# Editing a Minibinder Against a Putative Methyltransferase from Acidilobus

The starting design was a helical minibinder of 77 residues that lay across strands, loops and a helix of its target, a putative methyltransferase from Acidilobus.

Target sequence: MVGDRELAARYDYGAEAYDELYGQEQVEKYEVGLRLLPPRGRVIDVGCGTGLLLEYMASTGLMSDVEELVCVDISGSMLSLASRRISALCPERCAAIIANAEALPFRDATFDVAYSFSVVNLLEYPAAAVAEIARVSRSSLVTLVPRVSDYRPGGWRRAGMAGKDEAYVRP

Starting binder sequence: MYISESILDGMTPEDMEKIIDYYEEFLKEEKKEEGLKLLKEIRKLAEEYFKAEGEEKKKIGKKIEEVSRKLFKVLMQ

Folding the sequences together gives this model.
Amino acid sequence: MVGDRELAARYDYGAEAYDELYGQEQVEKYEVGLRLLPPRGRVIDVGCGTGLLLEYMASTGLMSDVEELVCVDISGSMLSLASRRISALCPERCAAIIANAEALPFRDATFDVAYSFSVVNLLEYPAAAVAEIARVSRSSLVTLVPRVSDYRPGGWRRAGMAGKDEAYVRP
Amino acid sequence: MYISESILDGMTPEDMEKIIDYYEEFLKEEKKEEGLKLLKEIRKLAEEYFKAEGEEKKKIGKKIEEVSRKLFKVLMQ
Repeated sequence: MVGDRELAARYDYGAEAYDELYGQEQVEKYEVGLRLLPPRGRVIDVGCGTGLLLEYMASTGLMSDVEELVCVDISGSMLSLASRRISALCPERCAAIIANAEALPFRDATFDVAYSFSVVNLLEYPAAAVAEIARVSRSSLVTLVPRVSDYRPGGWRRAGMAGKDEAYVRP
Repeated sequence: MYISESILDGMTPEDMEKIIDYYEEFLKEEKKEEGLKLLKEIRKLAEEYFKAEGEEKKKIGKKIEEVSRKLFKVLMQ
């Protein structure tokens, strides 16, 4: 398994290429995921990469119910790109913070809604990340990349497919 | 790194220290000396923030927000 620093380094190198290659698939994933659990209030995007969820929410009017969005990723390079999106789209209400999903630097129930798209089952300790996402939020949704592991979050409701990902919700 | 007052309210001192450590490692690796200076200022302000109460805490929190916005701009470069 890769550690958080090794995983961050791998994503840093490919950040811009990743953004261009996977934009269309991410839109389908976000459309379904955000319908399953609509964003409201204080929102955190765990493993946000370059901020594509923000771009989707801004372009579709879903930011109107969001008071604050925090984008978290372990890759500083990814967050540098996400910061450019934040500066353009929501400079007053959005933040980018380097942090490890397996130990999120927030108190219990800080966020009304937490999202993590295509991230947790790629991590070294997915159960720890899922527990932290649940801890810091009142409601949460995660999606799992297909065919990369047998991990499934226990105690969450399986909510079908968001694009190619399996979706799980904790209302 | 942009840290609003509402984000600070959701953190412990240990949470802030973890974030500062991650940014320090990243900024050293990227050789962003201006960013490291801003981060040292944020660390000092954070120590004062968690000890403060009332109006003083609000003043320090606004300073942290201001300095972290400058660091946010450095990170975009």

Near the binder's N-terminus, Ser4 and Ser6 hydrogen-bonded to target Glu68, and Met11 rested against target Phe106. The binder's second helix laid Ile19, Tyr22, Tyr23 and Phe26 around target Ile97 and Ile98, while its fourth helix met the target helix bearing Ser83.

All structures and binding changes described here were predicted by computation, not observed in experiments. Each mutant was made from, and compared with, the best design up to that point, called the parent. Residues belong to the binder unless marked as the target's.

## 1. M11S

The predicted effect of M11S on binding, judged against the parent, was a large reduction. Met11, in the loop after the first helix, had packed against target Phe106 and made a backbone hydrogen bond to target Arg107. The mutant could not be placed reliably on the target. Small, polar serine probably could not replace methionine's long nonpolar side chain.

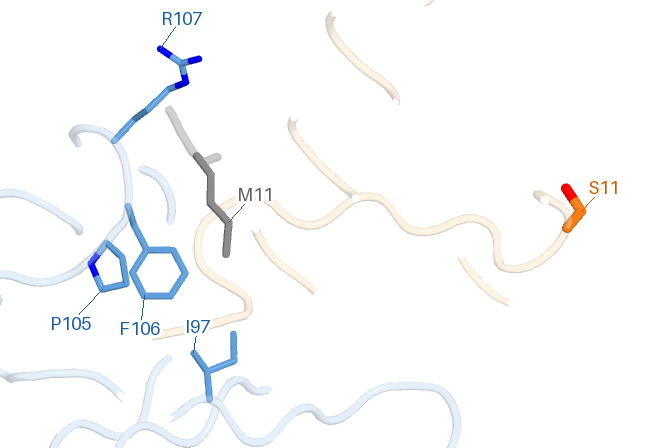
M11S laid onto the parent's pose, with the old side chain gray, the new one orange, and target Ile97, Pro105, Phe106 and Arg107 blue. Here and below, any dashes link polar atoms that lie close in one sampled model; the description keeps to bonds found in a majority of the models.

## 2. D9H/Y22R

Mutant D9H/Y22R gave a large loss of predicted affinity. In the first helix, His9 only grazed target Arg107, with which Asp9 had formed a backbone hydrogen bond. In the second, Tyr22 had covered target Ile74, Ile98 and Ala99, of which Arg22 kept only the first. A charged group may have suited this nonpolar patch poorly, although either edit could have caused the loss.

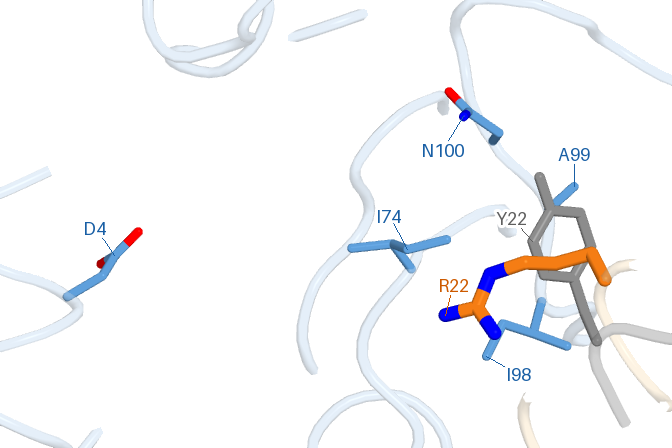
Y22R beside target Ile74, Ile98, Ala99 and Asn100.

## 3. D9W/Y23V

D9W/Y23V appeared highly detrimental to modelled binding. Asp9 had made its backbone bond to target Arg107, while Tyr23 had packed against target Ile97 and Ile98 and hydrogen-bonded to the target backbone at Ala96 and Ile98. No dependable pose emerged for the mutant. Valine lacks both the reach and the hydroxyl of tyrosine, a plausible cause that could not be separated from the bulky new Trp9.

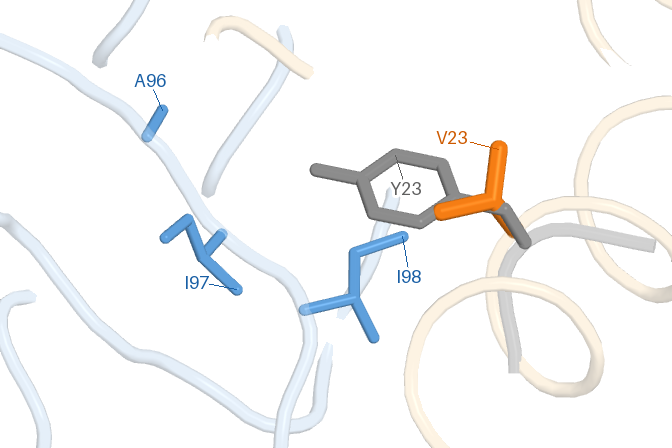
Y23V beside target Ala96, Ile97 and Ile98.

## 4. Y22H/M76W

The Y22H/M76W mutant was predicted to bind the target better, and it became the parent. In the fourth helix, Met76 had touched target Ser83 and Ser87 and made a backbone hydrogen bond to target Arg84. Trp76 instead lay against target Ser83 and Arg84. His22 kept only target Ile98 as a partner, and Tyr23 lost its bond to that residue's backbone. The broad indole ring may have covered the target helix well enough to outweigh these losses, but neither edit was tested alone.

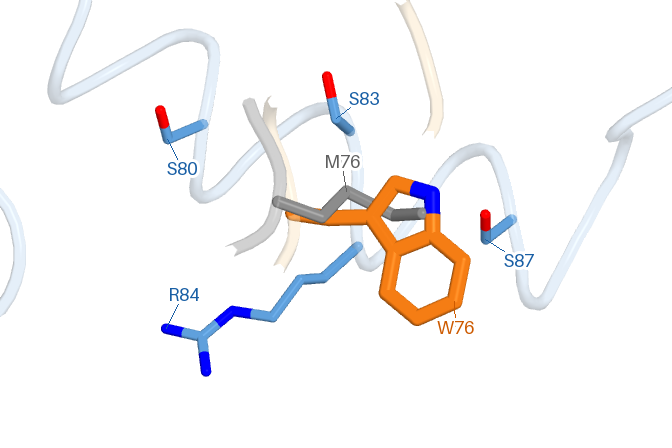
M76W with target Ser80, Ser83, Arg84 and Ser87.

## 5. S6F/F26L

For S6F/F26L, computed binding worsened sharply. Ser6, in the first helix, had hydrogen-bonded to target Glu68 and Arg42. Phe6 replaced those bonds with packing against the same residues and target Thr110 and Phe111. In the second helix, Phe26 had covered target Gly76, Ser77 and Ile98, whereas Leu26 scarcely reached the last of these. Met11 also left target Phe106. Placing a nonpolar ring against charged groups and removing one from the second helix could both have been costly.

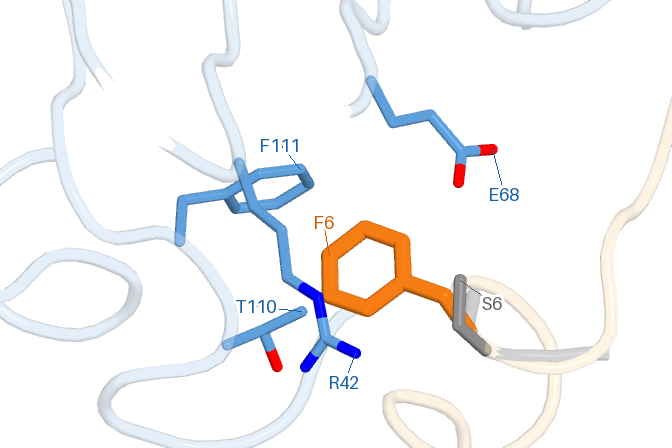
S6F among target Arg42, Glu68, Thr110 and Phe111.

## 6. G10E

According to the structural model, G10E increased binding to the target, and the edit was carried forward. Gly10, at the end of the first helix, had offered only a backbone-to-backbone hydrogen bond with target Arg107. Glu10 kept it, added a salt bridge to target Arg42, and both packed against and hydrogen-bonded to target Thr110. Ser6 lost its bond to target Arg42, but Ile7 gained packing and Tyr23 regained its bond to target Ile98. The gain probably came from bringing a carboxylate within reach of a positive charge and a hydroxyl.

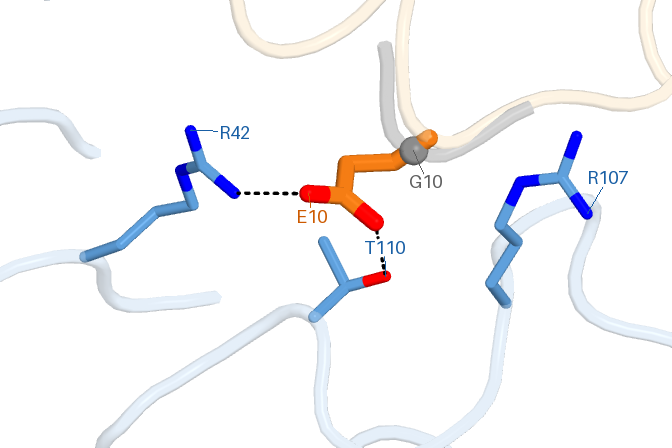
G10E with target Arg42, Arg107 and Thr110.

## 7. I19N

The effect of I19N, judged against the new parent, was a large reduction in predicted binding. Ile19 had packed from the second helix against target Ile97 and Pro105. Asn19 exchanged those contacts for a hydrogen bond to the backbone of target Ile98. An amide must shed water to enter an interface, and the new bond apparently repaid neither that cost nor the lost hydrophobic packing.

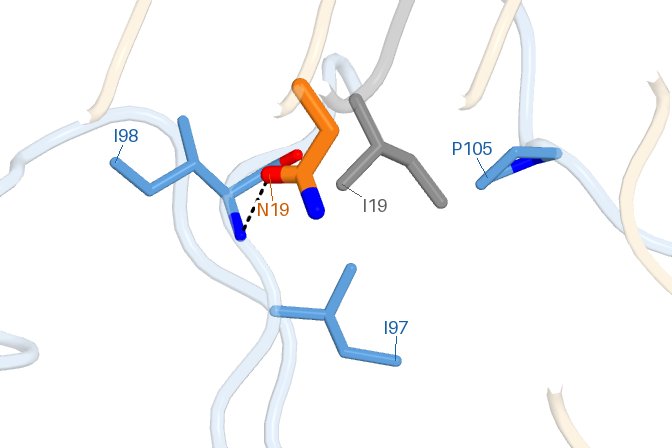
I19N beside target Ile97, Ile98 and Pro105.

## 8. M11E/R69Y

Mutant M11E/R69Y showed a steep loss of predicted affinity. In the parent, Met11 touched target Phe106, and Arg69 in the fourth helix formed a salt bridge with target Glu92 and a hydrogen bond to the backbone of target Pro91. The mutant's placement was too uncertain to assign contacts. As with M11S, a polar residue at position 11 may have been enough to disrupt the interface, though Tyr69 could have contributed.

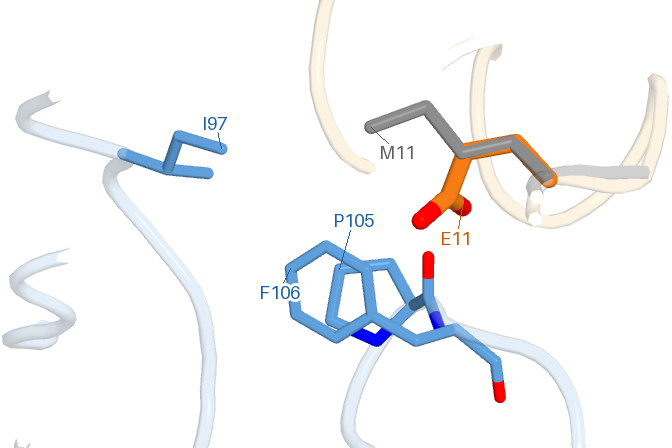
M11E laid onto the parent's pose, near target Ile97, Pro105 and Phe106.

## 9. D9E/R69M

D9E/R69M appeared inconsequential for predicted binding, and the parent was retained. Met69 gave up arginine's polar bonds and merely brushed target Pro91. Glu9 formed a backbone hydrogen bond to target Arg107, which Asp9 hardly touched in this parent. Either the two changes offset each other, or methionine was an adequate substitute at position 69.

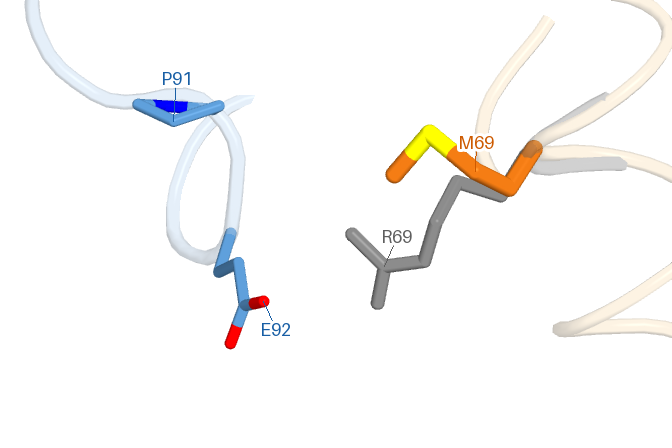
R69M opposite target Pro91 and Glu92.

## 10. E10D/M11L

The E10D/M11L mutant was predicted to bind the target far worse. Asp10, shorter by one methylene, kept the salt bridge to target Arg42 but lost contact with target Thr110. Leu11 still packed against target Phe106 and made a backbone bond to target Arg107. Elsewhere, Ile7 lost packing against target Arg42 and Phe106, and Tyr23 lost its bond to target Ile98. Both edits preserved chemical character, which suggested that length or shape mattered at one or both positions.

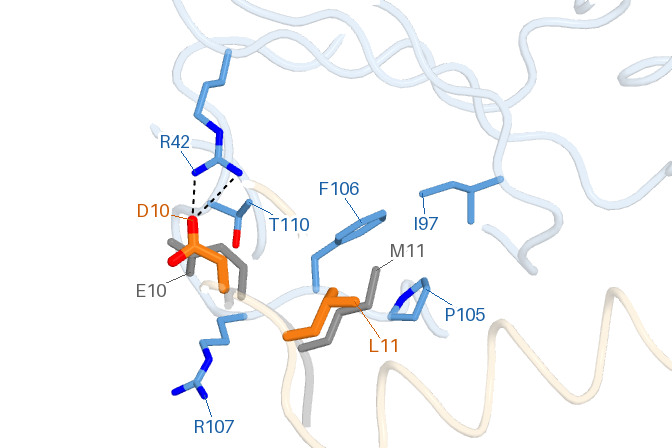
E10D/M11L with target Arg42, Phe106, Arg107 and Thr110.

## 11. S4L/H22D

With S4L/H22D, modelled binding worsened. In the N-terminal loop, Leu4 traded serine's hydrogen bond to target Glu68 for packing against target Glu68, Arg93, Cys94 and Ala95, while neighbouring Tyr2 and Ile7 lost contacts. Asp22 still touched target Ile98 but missed target Ile74, which His22 reached in this parent. Leucine may have displaced its neighbours, or aspartate's charge may have been unwelcome beside the isoleucines.

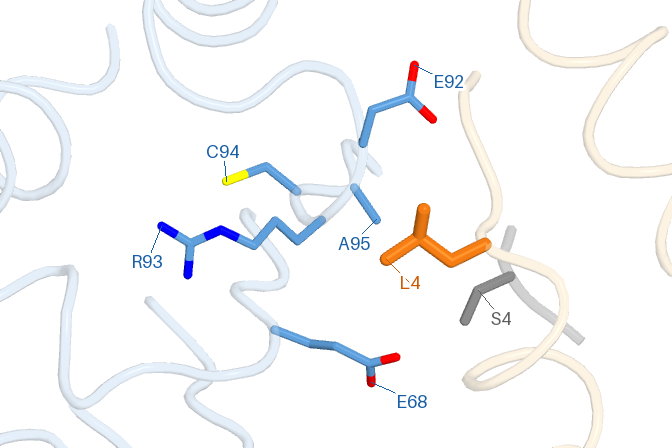
S4L near target Glu68, Arg93, Cys94 and Ala95.

## 12. Y23H/F26Y

In the structural model, Y23H/F26Y increased binding to the target, and both edits passed into the parent. His23 kept the packing against target Ile97 and Ile98 and the hydrogen bond to the latter's backbone, but not the bond to target Ala96. Tyr26 remained on target Gly76 and Ile98, though no longer on target Ser77.

Further away, Trp76 gained contact with target Leu79 and Ser80, and Thr12 with target Arg107. Glu10 lost its hydrogen bond to target Thr110, Leu75 its bond to target Ser80, and Met11 its packing against target Phe106. The binder may have settled into a better overall fit, but these mixed changes did not clearly explain the gain.

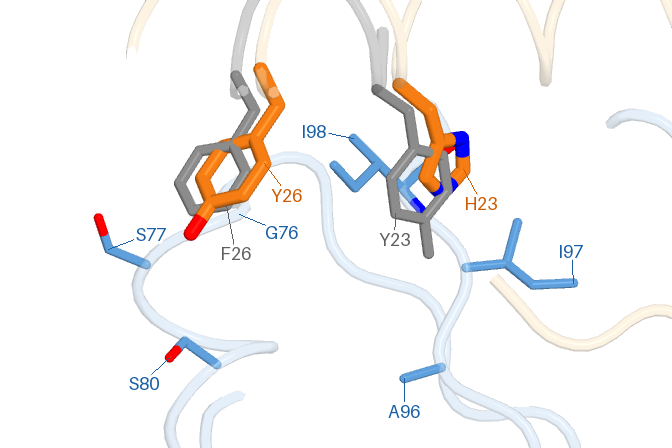
Y23H/F26Y with target Gly76, Ser77, Ala96, Ile97 and Ile98.

## 13. S6Y/D15F

The expected effect of S6Y/D15F on binding was a large reduction. Tyr6 leaned against target Arg42 without serine's hydrogen bond to target Glu68. In the second helix, Asp15 had touched target Pro105, and Phe15 extended this contact to target Phe106 and Arg107. Ile7 and Trp76 each lost some packing. An aromatic residue at position 6 again accompanied a large loss, which cast suspicion on it without clearing Phe15.

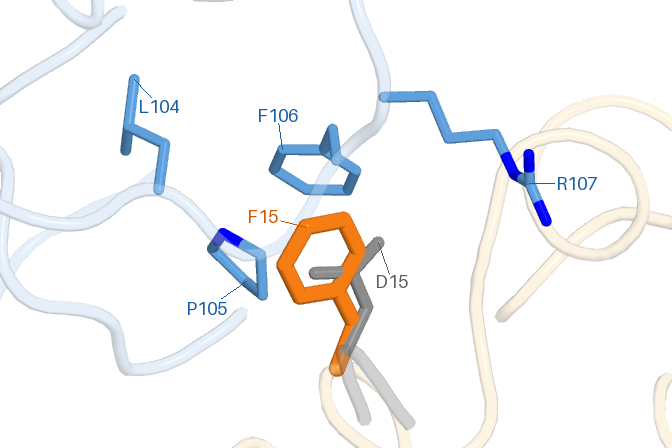
D15F, with the parent laid onto the mutant's pose, beside target Leu104, Pro105, Phe106 and Arg107.

## 14. Y2D

Mutant Y2D gave a loss of predicted affinity. Tyr2, in the N-terminal loop, had rested on target Ala95, whereas Asp2 only skimmed that residue and its neighbours. Met11 regained target Phe106, but Thr12, Arg69 and Trp76 each lost an interaction. The ring probably helped seat this end of the binder in a way that a short, charged side chain could not.

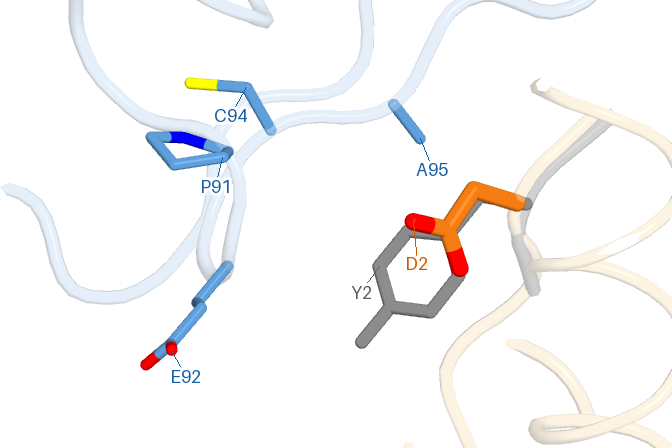
Y2D near target Pro91, Glu92, Cys94 and Ala95.

## 15. R69H

R69H appeared detrimental to computed binding. Arg69 had bonded to target Pro91 and Glu92, but the shorter, mostly uncharged histidine made no lasting contact. Thr12 and Trp76 also lost packing. Because Met69 had been tolerated alongside Glu9, the missing salt bridge may have been only part of the cause, and a long, flexible side chain may itself have helped.

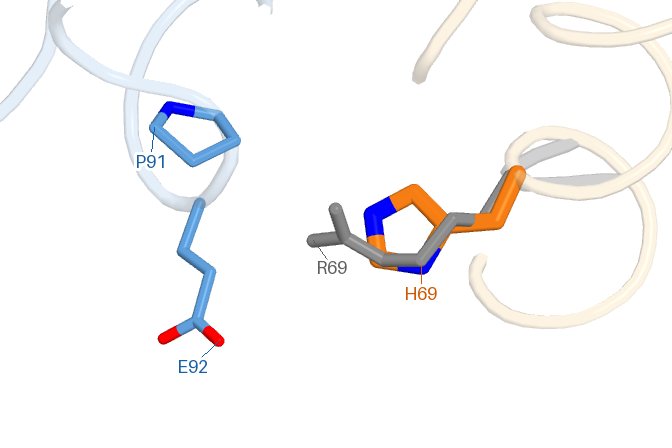
R69H opposite target Pro91 and Glu92.

## 16. Y26Q

The Y26Q mutant was predicted to bind the target far worse. Gln26 touched target Gly76 and Ile98 just as Tyr26 had, so its partners alone did not explain the result. Elsewhere, Met11 and Thr12 lost their interactions with target Arg107, and Trp76 lost target Ala96. Together with the earlier mutant containing Leu26, this suggested that a flat aromatic face supported the pose better than a flexible chain.

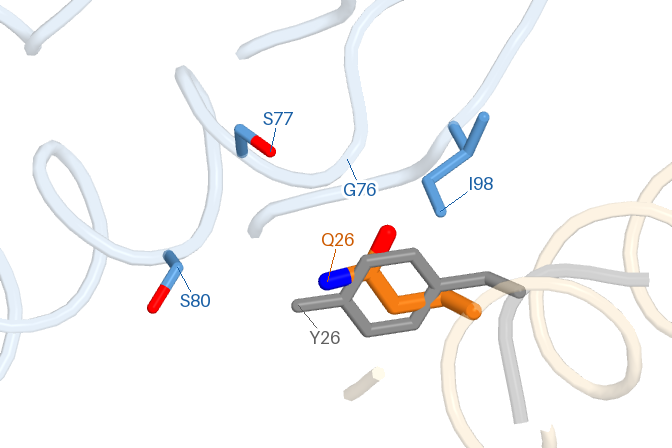
Y26Q with target Gly76, Ser77, Ser80 and Ile98.

## The final design and what the target wants

The best design was mutant 12, which carried G10E/Y22H/Y23H/F26Y/M76W. It was predicted to bind far better than the starting design, and its interface was modelled with confidence.

Final binder sequence: MYISESILDEMTPEDMEKIIDHHEEYLKEEKKEEGLKLLKEIRKLAEEYFKAEGEEKKKIGKKIEEVSRKLFKVLWQ

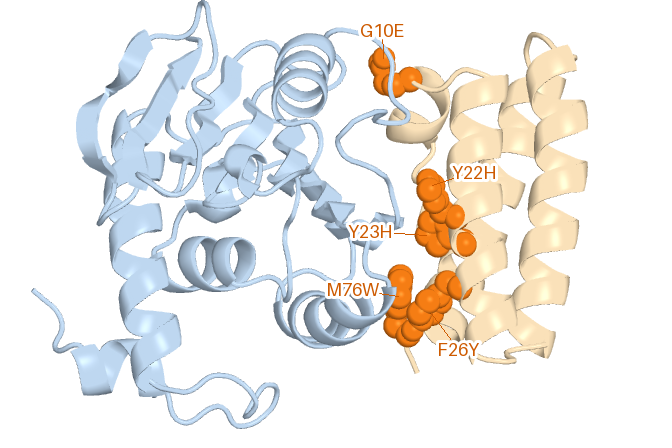
The final complex, with the target pale blue, the binder pale orange, and side chains that differ from the start shown as orange spheres.

The predictions favored a binder that covered the nonpolar surface around target Ile97, Ile98 and Pro105, with hydrophobic isoleucine at position 19 and an aromatic ring at 26. Histidines at 22 and 23 and tryptophan at 76 belonged to the preferred combination, although each arrived with a second edit. At position 10, the predictions favored glutamate, which paired with target Arg42 and also reached target Thr110. They supported keeping methionine at 11, tyrosine at 2 and a long side chain such as arginine at 69, and, less certainly, serines at 4 and 6 to hydrogen-bond with target Glu68.

The changes most clearly disfavored were small polar residues at positions 2, 11 and 19 and loss of the ring at 26. Paired edits also cautioned against charge at 22, valine at 23 and bulk at 4 or 6. A new hydrogen bond or a wider contact did not ensure better predicted binding when it came at the expense of existing packing.